# A Minibinder for a HEPN Domain-Containing Protein

The surface that the binder covers on its target, a HEPN domain-containing protein from Acidaminococcaceae, runs from a basic patch, across a largely acidic helical face, to a loop of aromatic residues and aspartates.

Target sequence: MLPEQDVLSKRRMEQAKQCLVSADTLLKINDLRGAVNRAYYAVFHAMRSVLILEGKDFAKHSGVISYFRREYIKTGIFTVDISDTITELFNNRSSGDYDDYFDFTEEEVRDMIGEAEQFVSVIGAYHEKR

The 74-residue minibinder lays its second helix along this surface.

Starting binder: DREVIRRLRALKRRMRRLERLARRARRAGDREAFRRYARALRRVRRRFNRLLERWYYASGFSDEEFERLLALVQ

This is the structural model for those sequences.
């Protein structure tokens, strides 16, 4: 691991945490679509914070997700429980693109934010113990 | 693993049914019916994805082998 990779990793974790703050704020002002978007990006940046330690960065979201699943979940580094969070938030971000019929409730969005918070916490613990 | 494929196929059929119902409600401008079907579809899709992911993680399959097995569900 290069020193620049450690710096970038920490910046991506800070981005993830900032996305969680934004998601909470957007929920409070009833911007449910925005909150879902920020919850997803919190998870996305947390994954990228891990991948950059190996010098991996992917142009597509699907590449980041696939690599993280194969190299960090299937291997047992992280429990399979967090994989469902990735899938749900990725899909729910895409489902929100049916803009005339965005249909998540405040409760559902709050649950999504909670899942994203847990994901970021798990990644944070990994960084503390590596 | 024939049981997992049967379960995936059953969930896929439910998803297709709910998709048709949601599209019909959308064409009719029936927002309340659309919301009901869309929420039901999300629940079934979550079950499908959860089952598929657990199968992937529990198997020794390579990504390529897993893709071949998924084709049997279609």
């Amino acid at each position: 691991m290069l020193p620049e990779q450690d710096v970038l990793s920490k910046r991506r974790m800070e981005q993830a945490k900032q996305c969680l703050v934004s998601a909470d704020t957007l929920l409070k002002i009833n911007d449910l679509r925005g909150a879902v978007n920020r919850a997803y990006y919190a998870v996305f940046h947390a994954m990228r914070s891990v991948l950059i330690l190996e010098g991996k960065d992917f142009a597509k979201h699907s590449g980041v997700i696939s690599y993280f699943r194969r190299e960090y979940i299937k291997t047992g580094i992280f429990t399979v429980d967090i994989s469902d969070t990735i899938t749900e938030l990725f899909n729910n971000r895409s489902s929100g693109d049916y803009d005339d019929y965005f249909d998540f409730t405040e409760e559902e969005v709050r649950d999504m934010i909670g899942e994203a918070e847990q994901f970021v916490s798990v990644i944070g613990a990994y960084h503390e113990k590596r | 693993d024939r049981e997992v494929i049967r379960r995936l196929r059953a969930l896929k059929r439910r998803m297709r049914r709910l998709e048709r119902l949601a599209r019909r409600a959308r064409r009719a401008g029936d927002r309340e019916a659309f919301r009901r079907y869309a929420r039901a579809l999300r629940r079934v899709r979550r079950r499908f994805n959860r089952l598929l992911e657990r199968w992937y993680y529990a198997s020794g399959f390579s990504d390529e082998e897993f893709e071949r097995l998924l084709a049997l569900v279609q």

All structures and binding outcomes here are computed predictions, untested by experiment. Each round mutates the baseline, the best design so far, and is judged against it.

## Round 1: R42K

The R42K binder is predicted to bind far more weakly than the baseline. Binder Arg42, in helix 2, forms salt bridges with target Asp103 and Glu108 and rests against Phe104. With lysine, no reliable pose emerges. The charge is unchanged, which suggests that the site needs the reach and multiple hydrogen-bond donors of arginine. Arg42 stays.

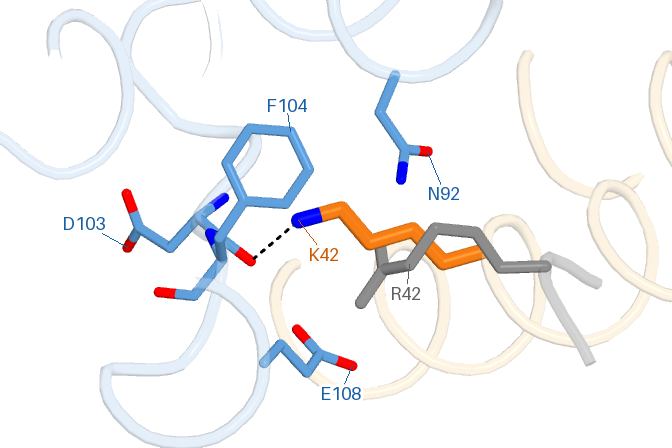
R42K beside target Asp103, Phe104 and Glu108, with the old side chain gray, the new one orange and target residues blue. Here and below, any dashes link polar atoms that lie close in one sampled model; the text counts only contacts that most of the models share.

## Round 2: R39M+R50H

With R39M+R50H, predicted affinity falls steeply. In the baseline, these helix 2 arginines pair with target carboxylates, Arg39 with Glu108 and Arg50 with Asp84. Methionine is neutral and histidine mostly so, and the mutant cannot be placed with confidence. Lost charge pairing is a likely cause, but the blame cannot be divided. Neither mutation is kept.

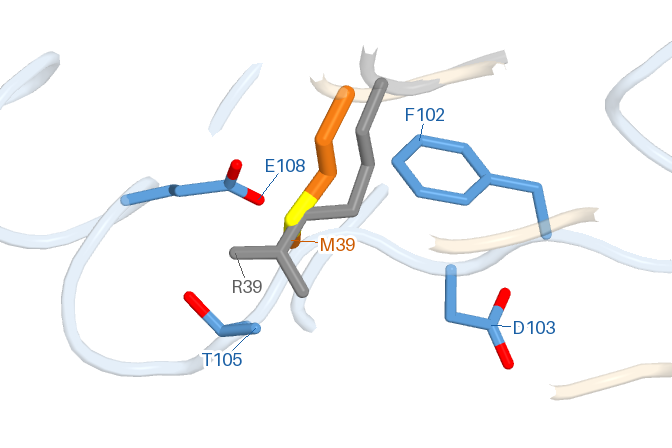
R39M near target Phe102, Asp103, Thr105 and Glu108.

## Round 3: Y57L

Once Y57L is made, the binder is expected to grip more loosely. Binder Tyr57, at the end of helix 2, lies against target Ile73, Lys74, Val80 and Ser83, and hydrogen-bonds to that serine. Leucine offers neither ring nor hydroxyl, but the mutant's pose is too uncertain to show whether either loss matters. The baseline stands.

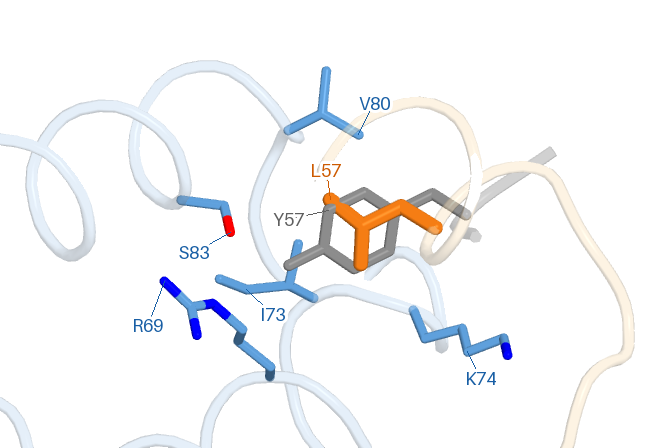
Y57L among target Ile73, Lys74, Val80 and Ser83.

## Round 4: R42E+N49H

R42E+N49H is flagged for a predicted loss of affinity. Glutamate puts a negative charge where binder Arg42 meets target Asp103 and Glu108, so repulsion is plausible. Further along helix 2, histidine replaces the asparagine that touches target Thr87. The complex has no dependable model, and the two effects cannot be separated. Both mutations are dropped.

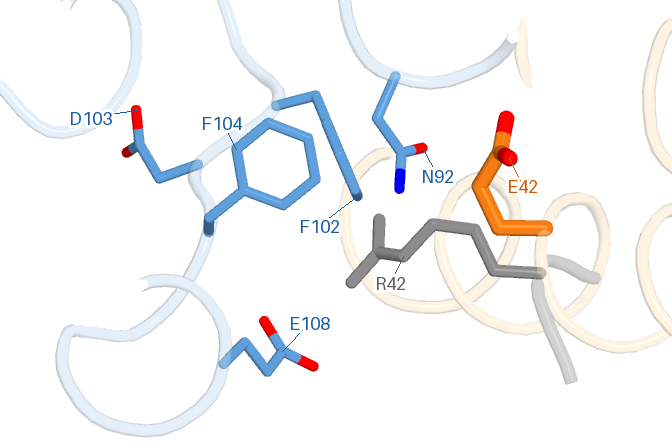
R42E near target Asp103, Phe104 and Glu108.

## Round 5: R39L

R39L leaves the modelled hold on the target much looser. Leucine cannot reproduce the salt bridge from binder Arg39 to target Glu108, and the binder finds no convincing position. Changing this residue alone is thus enough to do the damage, probably because a hydrocarbon is a poor partner for a carboxylate. Arg39 is retained.

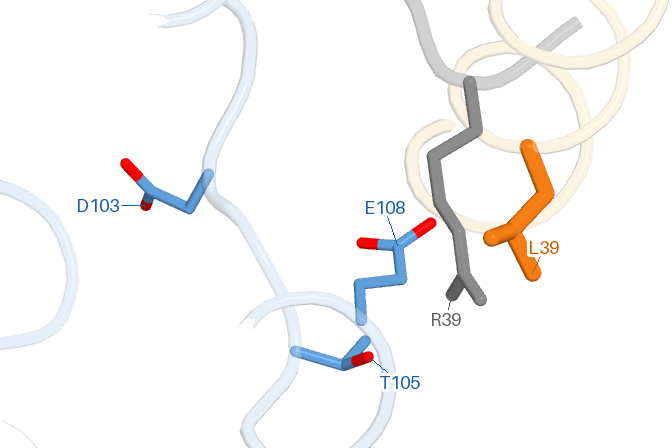
R39L beside target Asp103, Thr105 and Glu108.

## Round 6: R35Q+F48Y

With R35Q+F48Y, the binder is expected to bind much more tightly. In helix 2, binder Arg35 merely leans on target Asp103. Gln35 hydrogen-bonds to the backbone of target Tyr101 and Asp103 and fits against Phe102 and Asp103. Nearby, binder Arg31 gains a hydrogen bond to the Tyr101 backbone and a salt bridge to Asp103, while binder Phe34 reaches Phe102.

An amide both donates and accepts hydrogen bonds, which suits an exposed loop backbone. Binder residue 48 has no steady target contact before or after, so glutamine offers the more visible explanation, though neither mutation is tested alone. The pair enters the baseline.

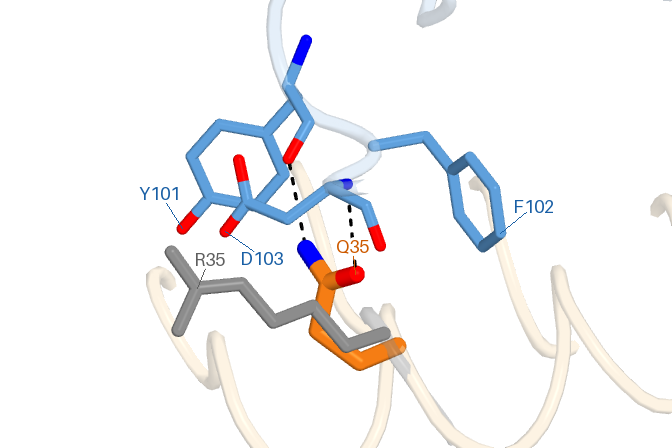
R35Q beside target Tyr101, Phe102 and Asp103.

## Round 7: R46S+D63E

The R46S+D63E binder is computed to bind far more weakly than the baseline. Binder Arg46, in helix 2, bridges target Asp84 and Glu115, whereas the short serine only hydrogen-bonds to Glu88. In helix 3, binder Asp63 pairs with target Arg70, but Glu63 finds no lasting partner. Binder Tyr57 also loses target Ser83, although binder Arg54 picks up Val80 and Asp84. Either mutation could be responsible, and both are discarded.

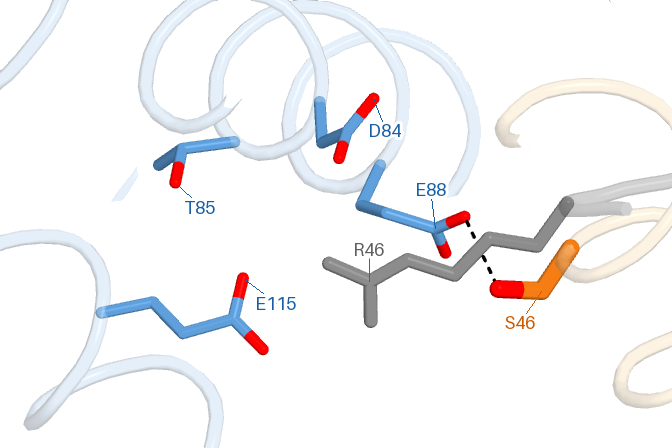
R46S near target Asp84, Glu88 and Glu115.

## Round 8: Q35W

With Q35W, computed affinity drops sharply. The binder loses the amide that bonds to the backbone of target Tyr101 and Asp103, and no trustworthy pose remains. The indole is probably too bulky for this close approach, and it lacks glutamine's acceptor oxygen. Gln35 stays.

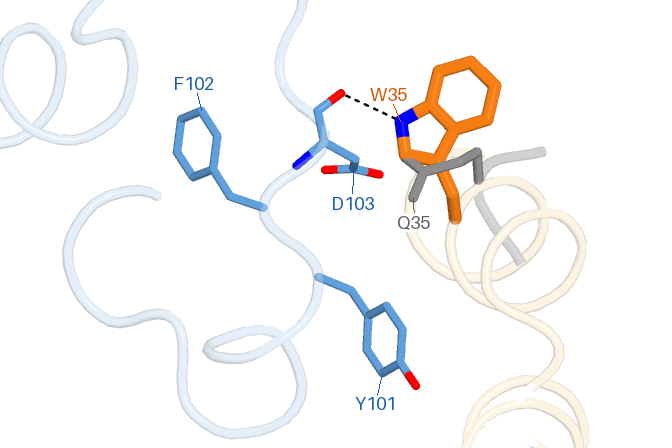
Q35W beside target Tyr101, Phe102 and Asp103.

## Round 9: R39K

Once R39K is made, the predicted grip is far looser. In this baseline, binder Arg39 lies against target Phe102, hydrogen-bonds to the Asp103 backbone and pairs with Glu108. Lysine only grazes Glu108, and binder Arg31, Phe34 and Gln35 each lose some contact with the target loop. Positive charge alone appears insufficient, as the guanidinium group seems to position its neighbours by holding backbone and carboxylate together. The mutation is set aside.

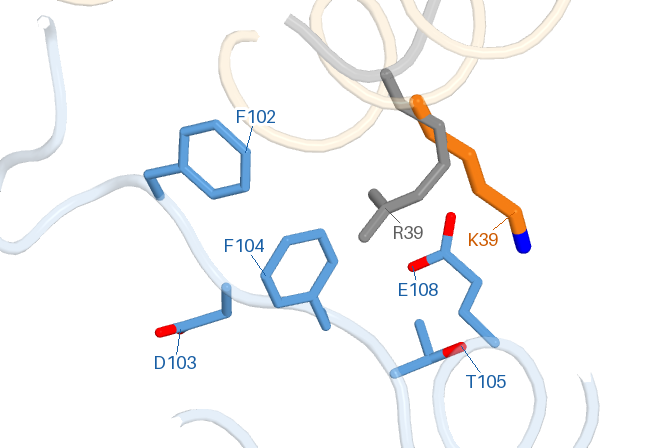
R39K among target Phe102, Asp103 and Glu108.

## Round 10: Y56D

Y56D leaves the computed hold much looser. Binder Tyr56, late in helix 2, rests on target Lys74, and aspartate turns that contact into a salt bridge. Elsewhere, binder Arg42 loses target Asn92 and Phe104, and binder Tyr57 loses target Arg69. An ion pair competing with water may be a poor exchange for a broad ring against the lysine chain. Tyr56 remains.

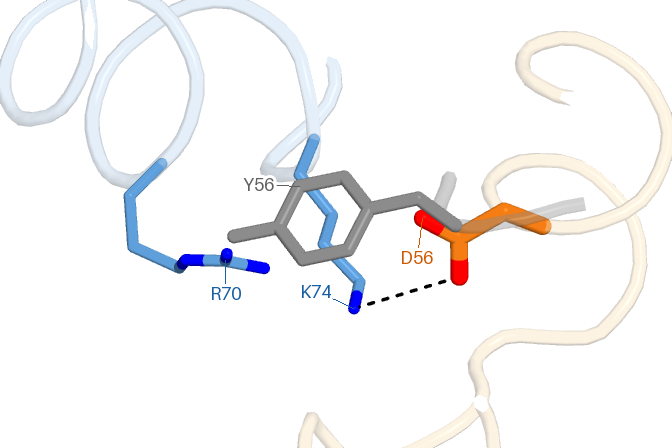
Y56D near target Arg70 and Lys74.

## Round 11: Q35L+R39P

With Q35L+R39P, the binder is expected to bind much less tightly. Leucine cannot make the side-chain hydrogen bonds of binder Gln35 to the target loop. Proline removes the salt bridge to target Glu108 and may also kink helix 2. The pose is too doubtful to distinguish these causes, and the baseline is unchanged.

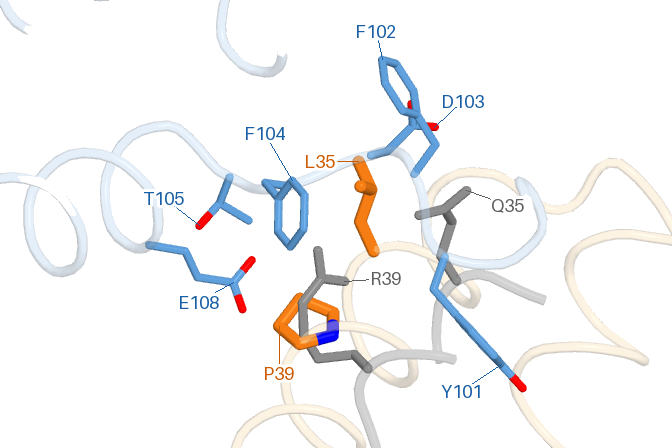
Q35L+R39P alongside target Tyr101, Phe102, Asp103 and Glu108.

## Round 12: Y57V

The Y57V binder is predicted to bind more strongly than the baseline. Valine keeps tyrosine's contacts with target Lys74 and Val80 but gives up Arg69, Ile73 and Ser83. Binder Arg54 now touches Val80 and pairs with target Asp84, while binder Arg46 loses its bridge to that aspartate. Binder Glu19 gains a backbone hydrogen bond with target Tyr98.

Tyrosine's ring and hydroxyl are evidently dispensable. Compact valine may let the helix settle in a way that the longer leucine does not, although leucine is tried on a different baseline. Y57V is carried forward.

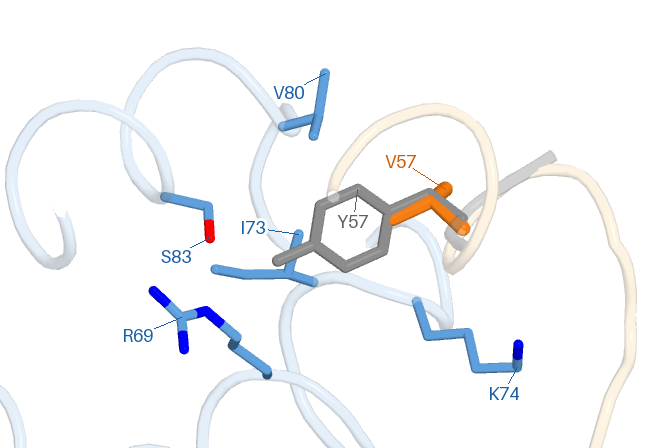
Y57V among target Ile73, Lys74, Val80 and Ser83.

## Round 13: R14E+S59G

With R14E+S59G, predicted affinity rises. Binder residue 14, in helix 1, has no steady target contact in either form. Binder Ser59, in the loop after helix 2, brushes target Lys74, and glycine makes no persistent contact. Binder Arg46 gains salt bridges to target Asp84 and Glu88, while binder Arg54 loses its bridge to Asp84 and binder Glu19 and Phe61 lose backbone hydrogen bonds.

These contacts do not clearly explain the gain. Altered charge balance or loop flexibility might contribute. Both mutations join the baseline.

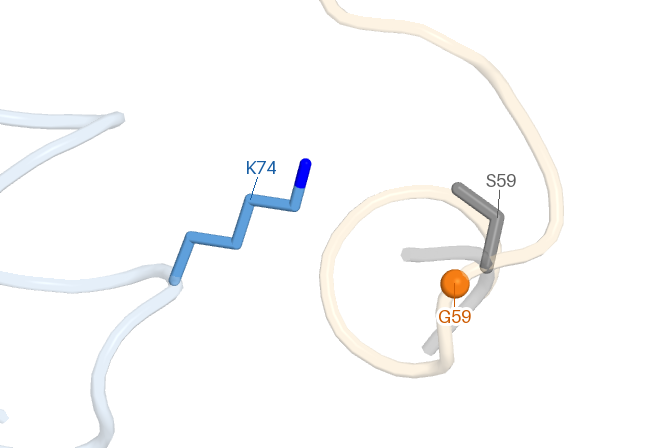
S59G near target Lys74.

## Round 14: R46Y

R46Y registers as making little difference to predicted affinity. Tyrosine stays against target Glu88 but surrenders arginine's salt bridges to Asp84, Glu88 and Glu115. Binder Arg54 pairs with Asp84 again and binder Gln74 meets target Phe90, which may compensate. With no clear gain, the baseline keeps Arg46.

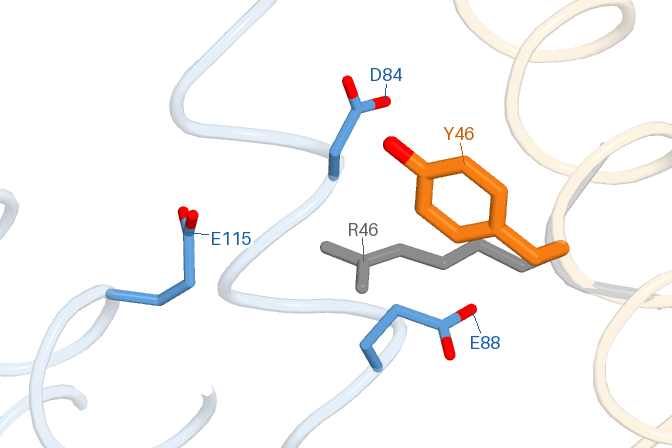
R46Y beside target Asp84, Glu88 and Glu115.

## Round 15: R31K+R39I

R31K+R39I leaves the predicted hold looser. Binder Arg31, early in helix 2, touches target Tyr101, bonds to its backbone and pairs with Asp103, and lysine sustains none of this. Binder Ile39 only skims target Thr105 and Glu108, without arginine's salt bridge or backbone bond. Binder Arg26, Phe34 and Gln35 also lose contacts with the target loop. Both mutations plausibly contribute, and neither is adopted.

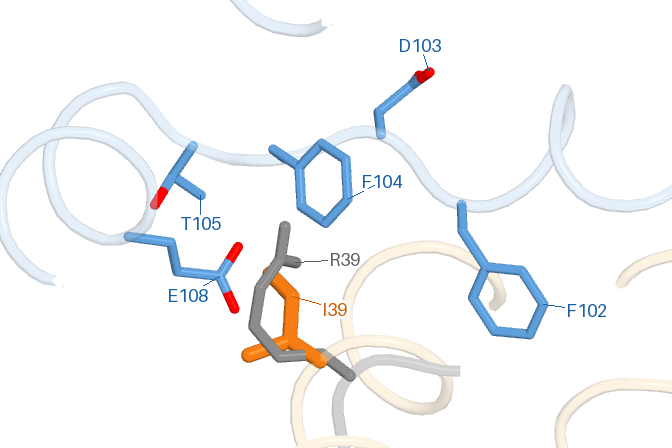
R39I near target Asp103, Thr105 and Glu108.

## Round 16: Q74R

With Q74R, the binder is expected to bind more tightly. Its C-terminal Gln74 scarcely reaches target Phe90 and Asn91, whereas Arg74 makes a backbone hydrogen bond with target Ser94. The rest of the tail engages too: binder Leu70 meets target Thr87, binder Ala71 forms a backbone hydrogen bond with Asn91, and binder Leu72 rests on Phe90. The arginine shows no salt bridge, so the benefit seems to come from a better-seated tail. Q74R is kept.

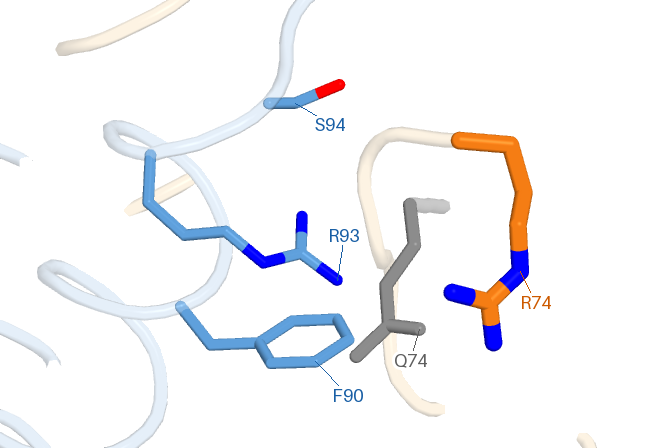
Q74R near target Phe90, Arg93 and Ser94, with the old binder laid onto the new pose.

## The design with R14E+R35Q+F48Y+Y57V+S59G+Q74R

The design from round 16 is the best overall. It has a confidently modelled interface and is predicted to bind far more strongly than the starting binder.

Final sequence: DREVIRRLRALKREMRRLERLARRARRAGDREAFQRYARALRRVRRRYNRLLERWYVAGGFSDEEFERLLALVR

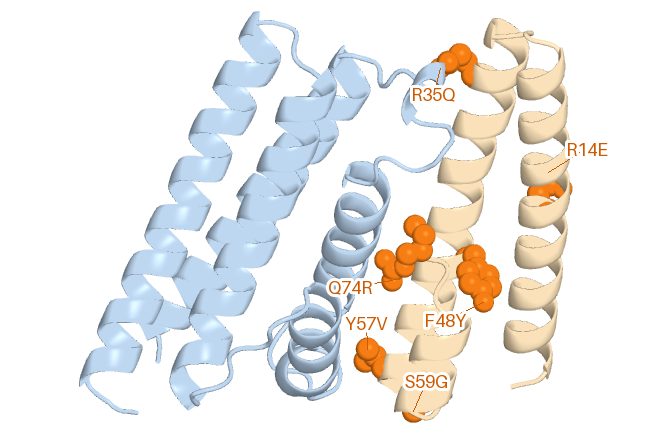
The whole final complex, with the target pale blue, the binder pale orange and side chains that differ from the start as orange spheres.

## What the target wants from a binder

The predictions favor precise hydrogen bonding around the target loop from Tyr101 to Phe104 and the nearby Glu108. Binder positions 39 and 42 call for arginine, with even lysine costly at either. Glutamine suits binder position 35, where it bonds to the loop backbone, supported by binder Arg31 and Phe34.

Toward target Lys74 and Val80, the models prefer tyrosine at binder position 56 and compact valine at 57. Binder Arg46 and Arg50 face target Asp84, although position 46 also accepts tyrosine. A binder tail ending in Arg74 adds nonpolar contacts and backbone hydrogen bonds from target Thr87 to Ser94. Binder Glu14, Tyr48 and Gly59 arrive only in paired mutations, so their separate worth is unknown.

The predictions argue against nonpolar residues at binder position 39, tryptophan at 35, aspartate at 56, leucine at 57 and probably an acid at 42. On this surface they favor side chains that match shape and hydrogen-bond geometry as well as charge.